The target is a bacterial ABM domain-containing protein: MKIINVELTVKPALEDDYEQFVSELVEHSAEEEGNISYDHFKKLNAAHEYEIIEHWKDQQAVANHNETAHFQKFLAHIEDYVTKPPVILRMDYTE

The starting antibody Fv has its heavy chain (HC) and light chain (LC) each numbered sequentially: VH: QVQLVQSGAEVKKPGASVKVSCKASGYTSGFSKTHWVRQAPGQGLEWMGYIFRPFDVIKYNEKFRGKATMTSDTSASTAYMELSSLRSDDTAVYYCARLIKNPRATYYWGQGTTVTVSS VL: DIVMTQSPSTLSASVGDRVTITCKASQDISSYLAWYQQKPGKAPKLLISDATYLQSGVPSRFSGSGSGTEFTLTISSLQPDDFATYFCQQSWETEWTFGQGTKLEIK

In silico complex, binder last:
């Protein structure tokens, strides 16, 4: 299983627009065959901070995700919403 | 301000390869896409693709898939583009470029690297 | 792919003339348009970003207008230094596309 955590710090004035923008990514990513889960969280004790937590069956599922229209749309415009580079942690999990 | 400094001109024979570098300096961020654009002699500008950190995404214009390979070295603030199996029609100036929004869009271009492929 | 079409392809004008170059996008790109000037042997020079935003150090005789699908670069009083090729570029999509260029020749 592949686990991806994406930490995002969003421009204060754009949080509502950002949440609407990312909701499409979340909805369609969760529908992908190789997706186990795809969830978007807001940090309760740190203003304007968000995390996407993704669980994928294998590396092929991640590669397929990177080719999707919903992910390409996210990549095209995410720079407009954030104040600093996202932090991305990539992990392998085996039982 | 951001500066993009590219490696020097290259003269190559058909069948060889070349690796062009693009070093970012000044106020830099690892968060922008590094785009590659070519300009053949007397021709317009042609987008080749980009590498986007931290997402580790590379997107190629399909015309250049298999011809171009894009990589980067974050510790050196340097992006690379390698051209393989060079042909005479690969002769061009190759530019790296970055789009940075703060808050207005600003496009930074390298000085260009001339690659000449001749027998 | 978003096709960027410039007109005219070549333009001859005299010093002092008002010059207009147009760029049409095949779909709505909002204001995600840049204008460049390029002289032989040089990298493209950014003149205008976001369709209308004049870059620092660019003479005020240059201006950009438009949004959506039609955009215009105007030089209000042509100077000898303005002999160059001009390109438009969209960044609405991650795949950048450029107009074919407009060669401005000074009589």

All structures and binding effects here are computed estimates that await experimental confirmation.

Design 1 combines HC P54→L and F55→K. Both original residues rest on target P86 and I88 and hydrogen-bond to R90 through their backbones, and HC F55 also reaches target F74 and L75. Compared with the parent, here the starting Fv, the pair produces far looser predicted binding. No reliable pose emerges, plausibly because lysine brings a charge into a hydrophobic patch.

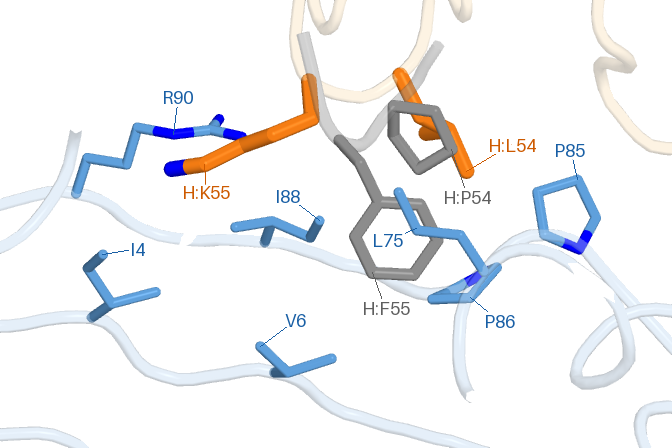
HC P54→L and F55→K overlaid on the parent's pose (old side chains gray, new orange), near target L75, P86, I88 and R90 (blue). In every panel, a dashed line is a polar contact in that particular model; only those that persist from model to model count as bonds in the text.

Design 2 makes HC F52→I, at a ring lying against target L75 and E79, and HC D56→W, at a salt bridge to target R90. With these mutations, predicted affinity falls sharply. The binding mode is uncertain; losing the ring, the charge or both may be responsible.

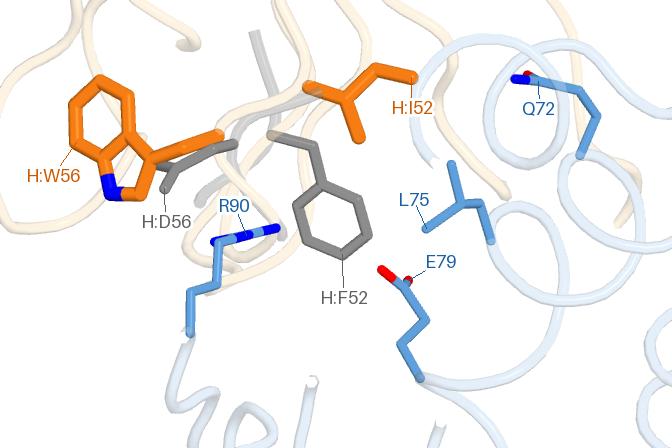
HC F52→I and D56→W with target L75, E79 and R90.

Design 3 carries HC F31→N, F52→M and F55→V. HC F31 covers target E79, V82, P85 and P86, while the other two rings share target L75. The set makes for a much worse predicted binder. It has no dependable pose, probably because so much aromatic surface disappears at once.

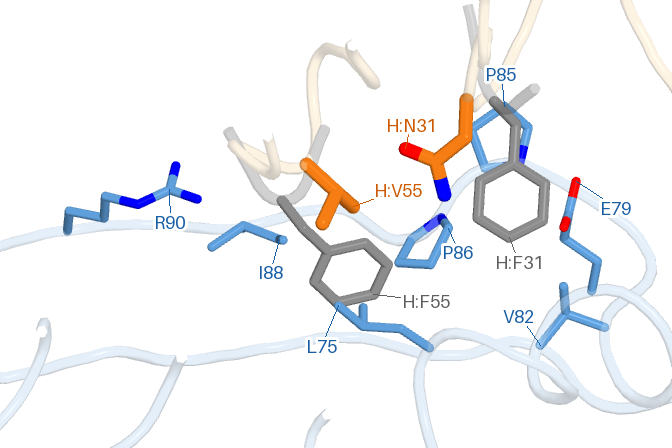
HC F31→N and F55→V overlaid on the parent's pose, near target L75, V82, P85 and P86.

Design 4 pairs HC F31→R, at the ring covering target V82 and P85, with HC K59→H, at a residue grazing target Q72. Relative to the parent, modelled binding is far looser. The interface is unresolved, but arginine seems a poor substitute on this largely nonpolar surface.

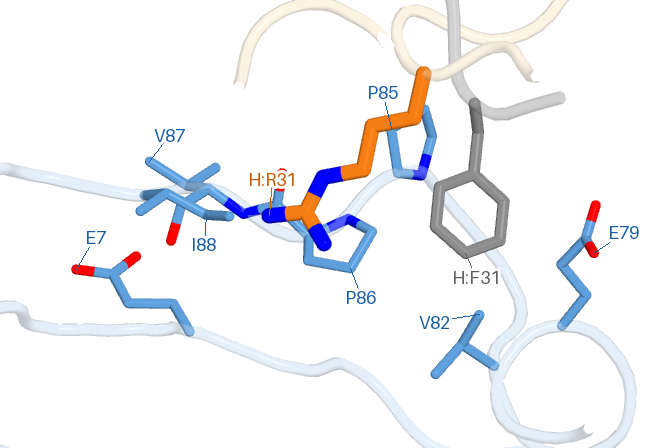
HC F31→R overlaid on the parent's pose, near target E79, V82, P85 and P86.

Design 5 places HC P54→A and F55→P where the loop meets target P86, I88 and R90. When they are introduced, computed affinity drops steeply. No clear pose results; the smaller residues presumably cover less surface, and moving the proline may distort the loop.

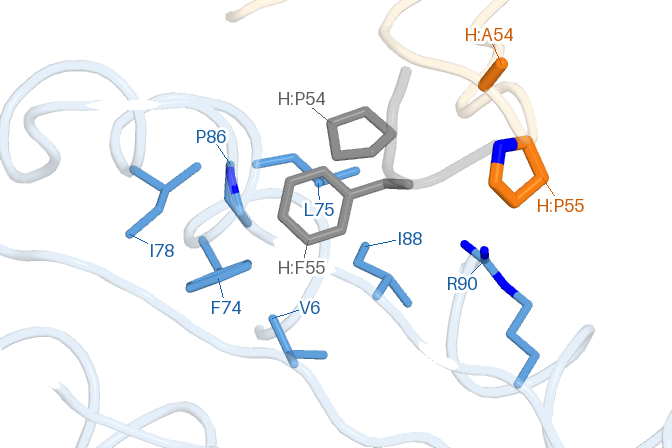
HC P54→A and F55→P overlaid on the parent's pose, near target F74, L75, I88 and R90.

Design 6 makes HC S29→T, at a residue skimming target P85, and HC F52→Y, at the ring on target L75 and E79. The result is an essentially unchanged predicted binder, and the parent stays. The tyrosine keeps the L75 contact and hydrogen-bonds to E79, while the threonine has no stable partner. New polar contacts to target E67, Q72 and H77 bring no evident benefit.

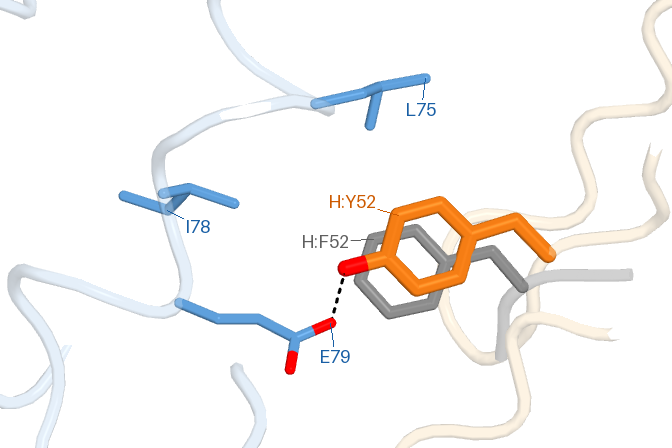
HC F52→Y with target L75, I78 and E79.

Design 7 combines HC K33→R, P54→S and D56→G. The lysine engages target E79 and the L75 backbone, the proline touches P86 and I88, and the aspartate pairs with R90. Against the parent, these produce much looser predicted binding. The pose is uncertain; serine and glycine may slacken the loop while giving up packing and charge.

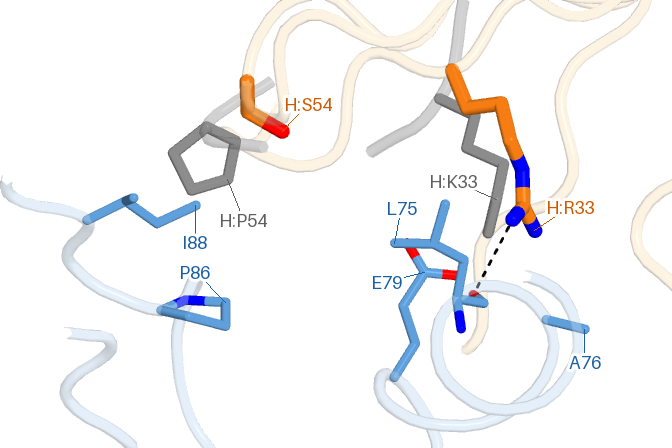
HC K33→R and P54→S with target L75, E79, P86 and I88.

Design 8 introduces HC S29→G and F31→A, replacing a marginal contact with target P85 and the ring spanning E79, V82, P85 and P86. With both in place, predicted affinity falls. No pose is well defined, though alanine is likely too small to cover that surface.

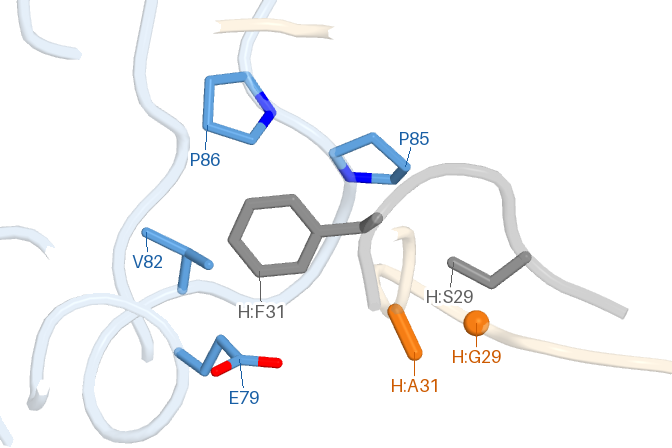
HC S29→G and F31→A overlaid on the parent's pose, near target E79, V82, P85 and P86.

Design 9 joins HC F52→Y, at target L75 and E79, with HC P54→L, at target P86 and I88. The pair makes for a far better predicted binder and becomes the parent. The tyrosine hydrogen-bonds to E79, and the leucine preserves the proline's contacts. HC V57 gains target N66, and HC K59 and R65 form salt bridges with target E67, although HC D56 loses its bridge to target R90. The loop may be seated differently, but neither mutation is tested alone. Leucine's acceptance here suggests that HC F55→K was the liability in design 1.

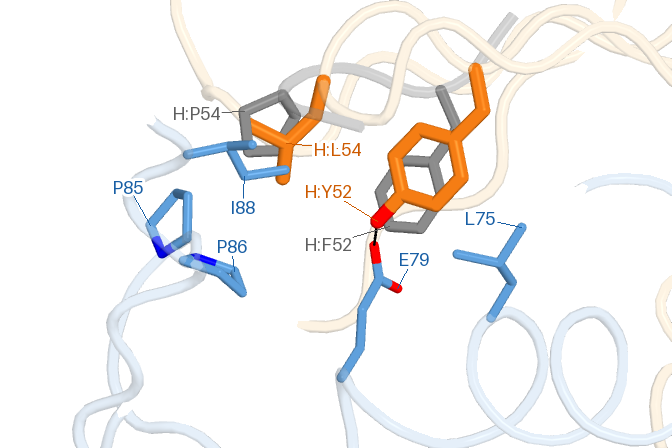
HC F52→Y and P54→L with target L75, E79, P86 and I88.

Design 10 makes HC K33→R, at a hydrogen bond to the target L75 backbone, and HC D56→E, at a residue now only brushing target N66 and R90. Compared with the parent, they produce tighter predicted binding, and both are kept. The arginine retains the hydrogen bond and the glutamate restores the R90 salt bridge, perhaps through its longer reach. HC R65 loses its bridge to target E67.

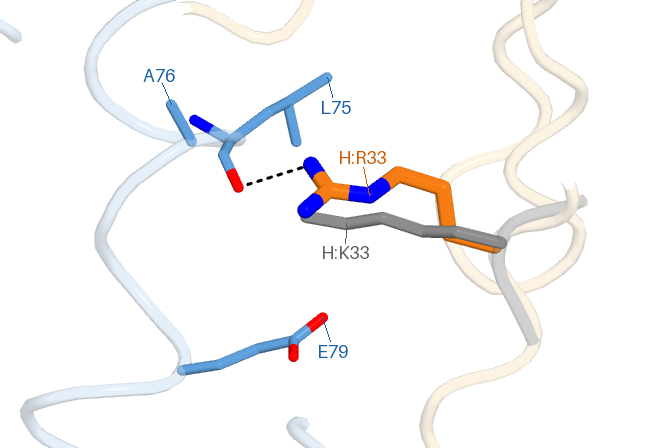
HC K33→R with target L75, A76 and E79.

Design 11 carries HC L54→M and E56→W. The leucine touches target I88 and bonds to R90 through its backbone; the glutamate pairs with R90. When these are put in, predicted affinity falls steeply. Methionine contacts target P85, P86 and I88 without the backbone bond, and tryptophan lies against R90 without a salt bridge. Packing apparently cannot replace those polar interactions.

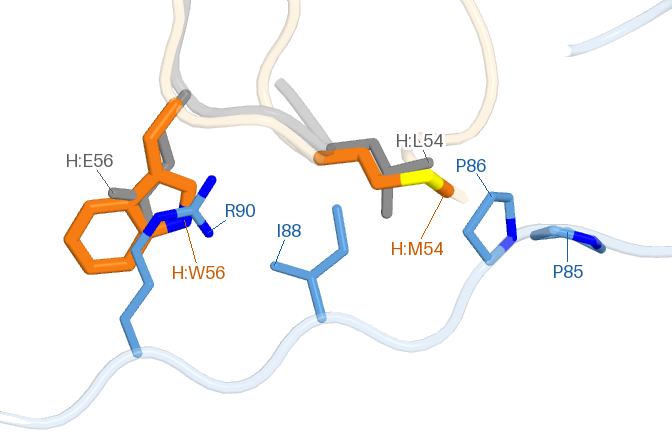
HC L54→M and E56→W with target P85, P86, I88 and R90.

Design 12 introduces HC N102→K and LC T52→D at positions lacking persistent target contact. They make for a roughly unchanged predicted binder and are not retained. Neither new residue engages the target, which probably explains the result.

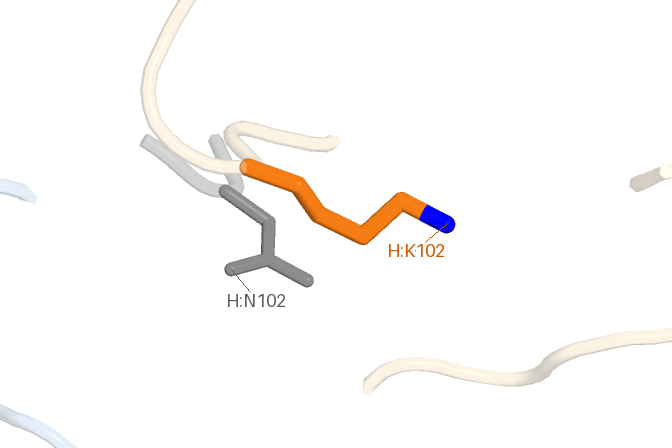
HC N102→K, with no target residue close enough to be drawn.

Design 13 combines HC G30→P, Y52→F and N102→K. The glycine grazes target P85, the tyrosine contacts L75 and E79, and the asparagine has no steady partner. Relative to the parent, modelled binding is tighter, and all three carry forward. Proline rests on target P85, and phenylalanine keeps L75 without the E79 hydrogen bond. The lysine now touches target E79 and pairs with D80, despite the like charge of nearby target K11.

HC F55 gains target I78 and P86, HC L54 trades target I88 and R90 for P85, and LC Y32 loses a hydrogen bond to target H77. Since the same lysine found no partner in design 12, its contacts likely depend on the accompanying mutations.

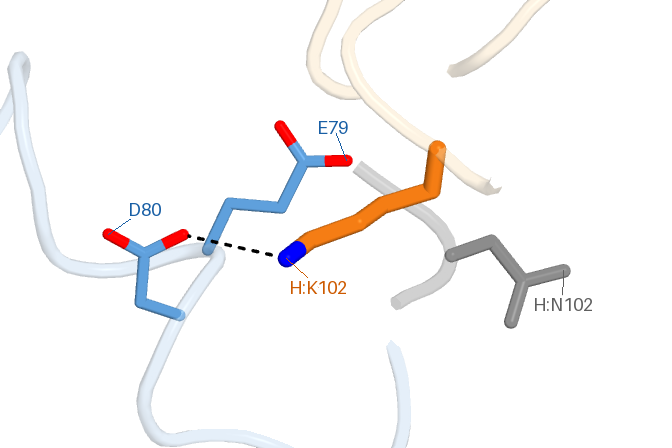
HC N102→K with target E79 and D80.

Design 14 makes LC Y32→S and W92→T. The tyrosine skims target H77 and D80, while the tryptophan lies on H77 and bonds to it through its backbone. With these mutations, computed affinity falls. Neither replacement holds a contact, and the HC loses interactions with target D80, K84 and P86, suggesting that the LC aromatics help position the whole Fv.

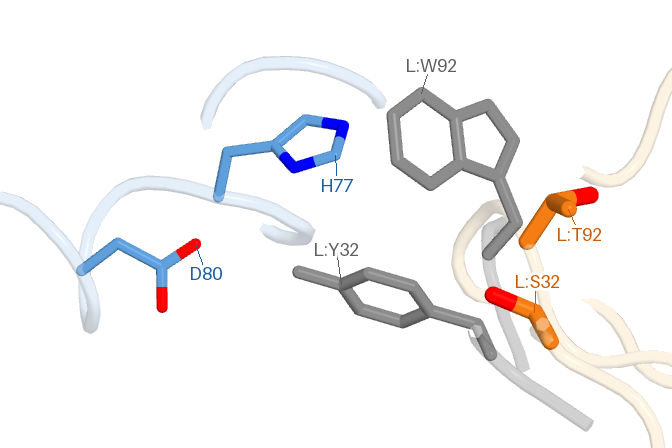
LC Y32→S and W92→T with target H77 and D80.

Design 15 carries HC F31→I, R33→F and F55→D, replacing the hydrogen bond to the target L75 backbone and two rings that together cover F74, I78, V82, P85 and P86. This makes for a far worse predicted binder. No trustworthy pose remains, and aspartate in the hydrophobic patch is one plausible cause.

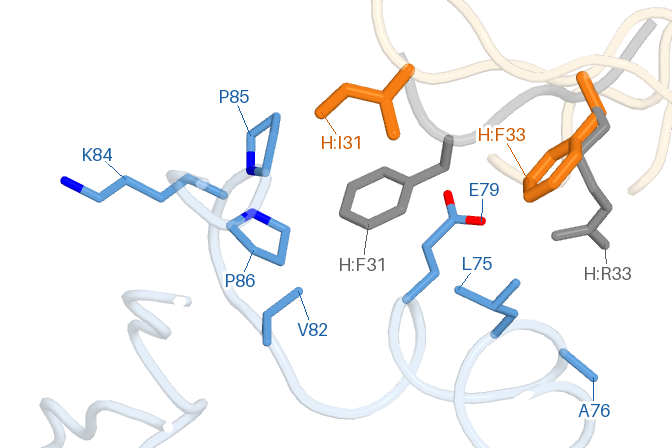
HC F31→I and R33→F overlaid on the parent's pose, near target L75, E79, V82 and P85.

Design 16 pairs HC Y50→F, at a hydrogen bond to target Q72, with HC V57→M, at a residue against target N66, F71 and L75. Compared with the parent, predicted binding is far looser. The Q72 bond and N66 contact vanish, HC R33 loses its bond to target L75, and HC F55 loses target I78 and P86. The missing hydroxyl, the longer methionine or both may unseat the interface.

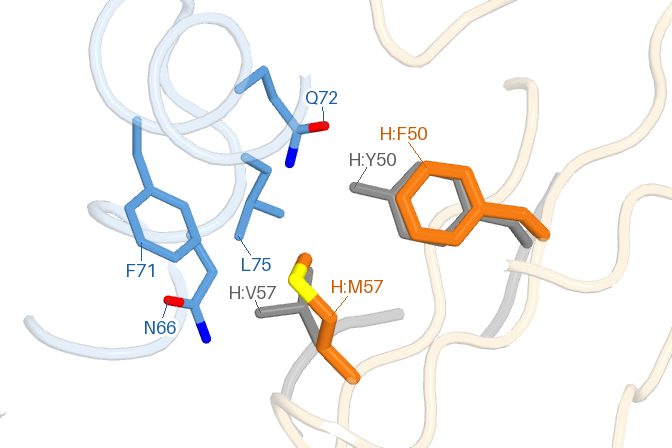
HC Y50→F and V57→M with target N66, F71, Q72 and L75.

Design 13 is the best overall and is predicted to bind far better than the starting Fv. It carries HC G30→P, K33→R, P54→L, D56→E and N102→K: VH: QVQLVQSGAEVKKPGASVKVSCKASGYTSPFSRTHWVRQAPGQGLEWMGYIFRLFEVIKYNEKFRGKATMTSDTSASTAYMELSSLRSDDTAVYYCARLIKKPRATYYWGQGTTVTVSS VL: DIVMTQSPSTLSASVGDRVTITCKASQDISSYLAWYQQKPGKAPKLLISDATYLQSGVPSRFSGSGSGTEFTLTISSLQPDDFATYFCQQSWETEWTFGQGTKLEIK

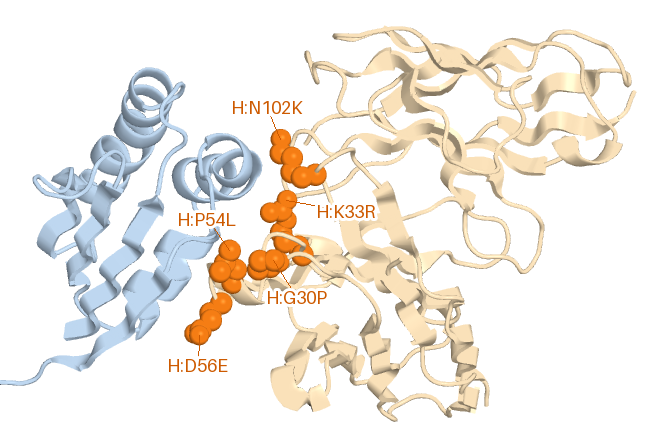
The final complex, with the target pale blue, the binder pale orange and side chains that differ from the start as orange spheres.

The predictions favor a hydrophobic center, with HC F31 on target V82, P85 and P86, HC F55 on target F74, L75, I78 and I88, and phenylalanine or tyrosine at HC 52 on target L75. HC P30 and L54 add packing on target P85, and a compact HC V57 fits against target N66 and F71.

Around this center they favor complementary charges: HC E56 for target R90, HC K101 and K102 for target D80, and HC K59 and R65 for target E67. Hydrogen bonds link HC R33 to the target L75 backbone, HC Y50 and LC T94 to target Q72, and the backbone of the bulky LC W92 to target H77.

The predictions disfavor designs that remove the central rings, put charge in their place, lose the acid at HC 56, shrink the LC aromatics or alter HC Y50 and V57 together. Because every design changes several residues, these preferences at single positions remain inferences.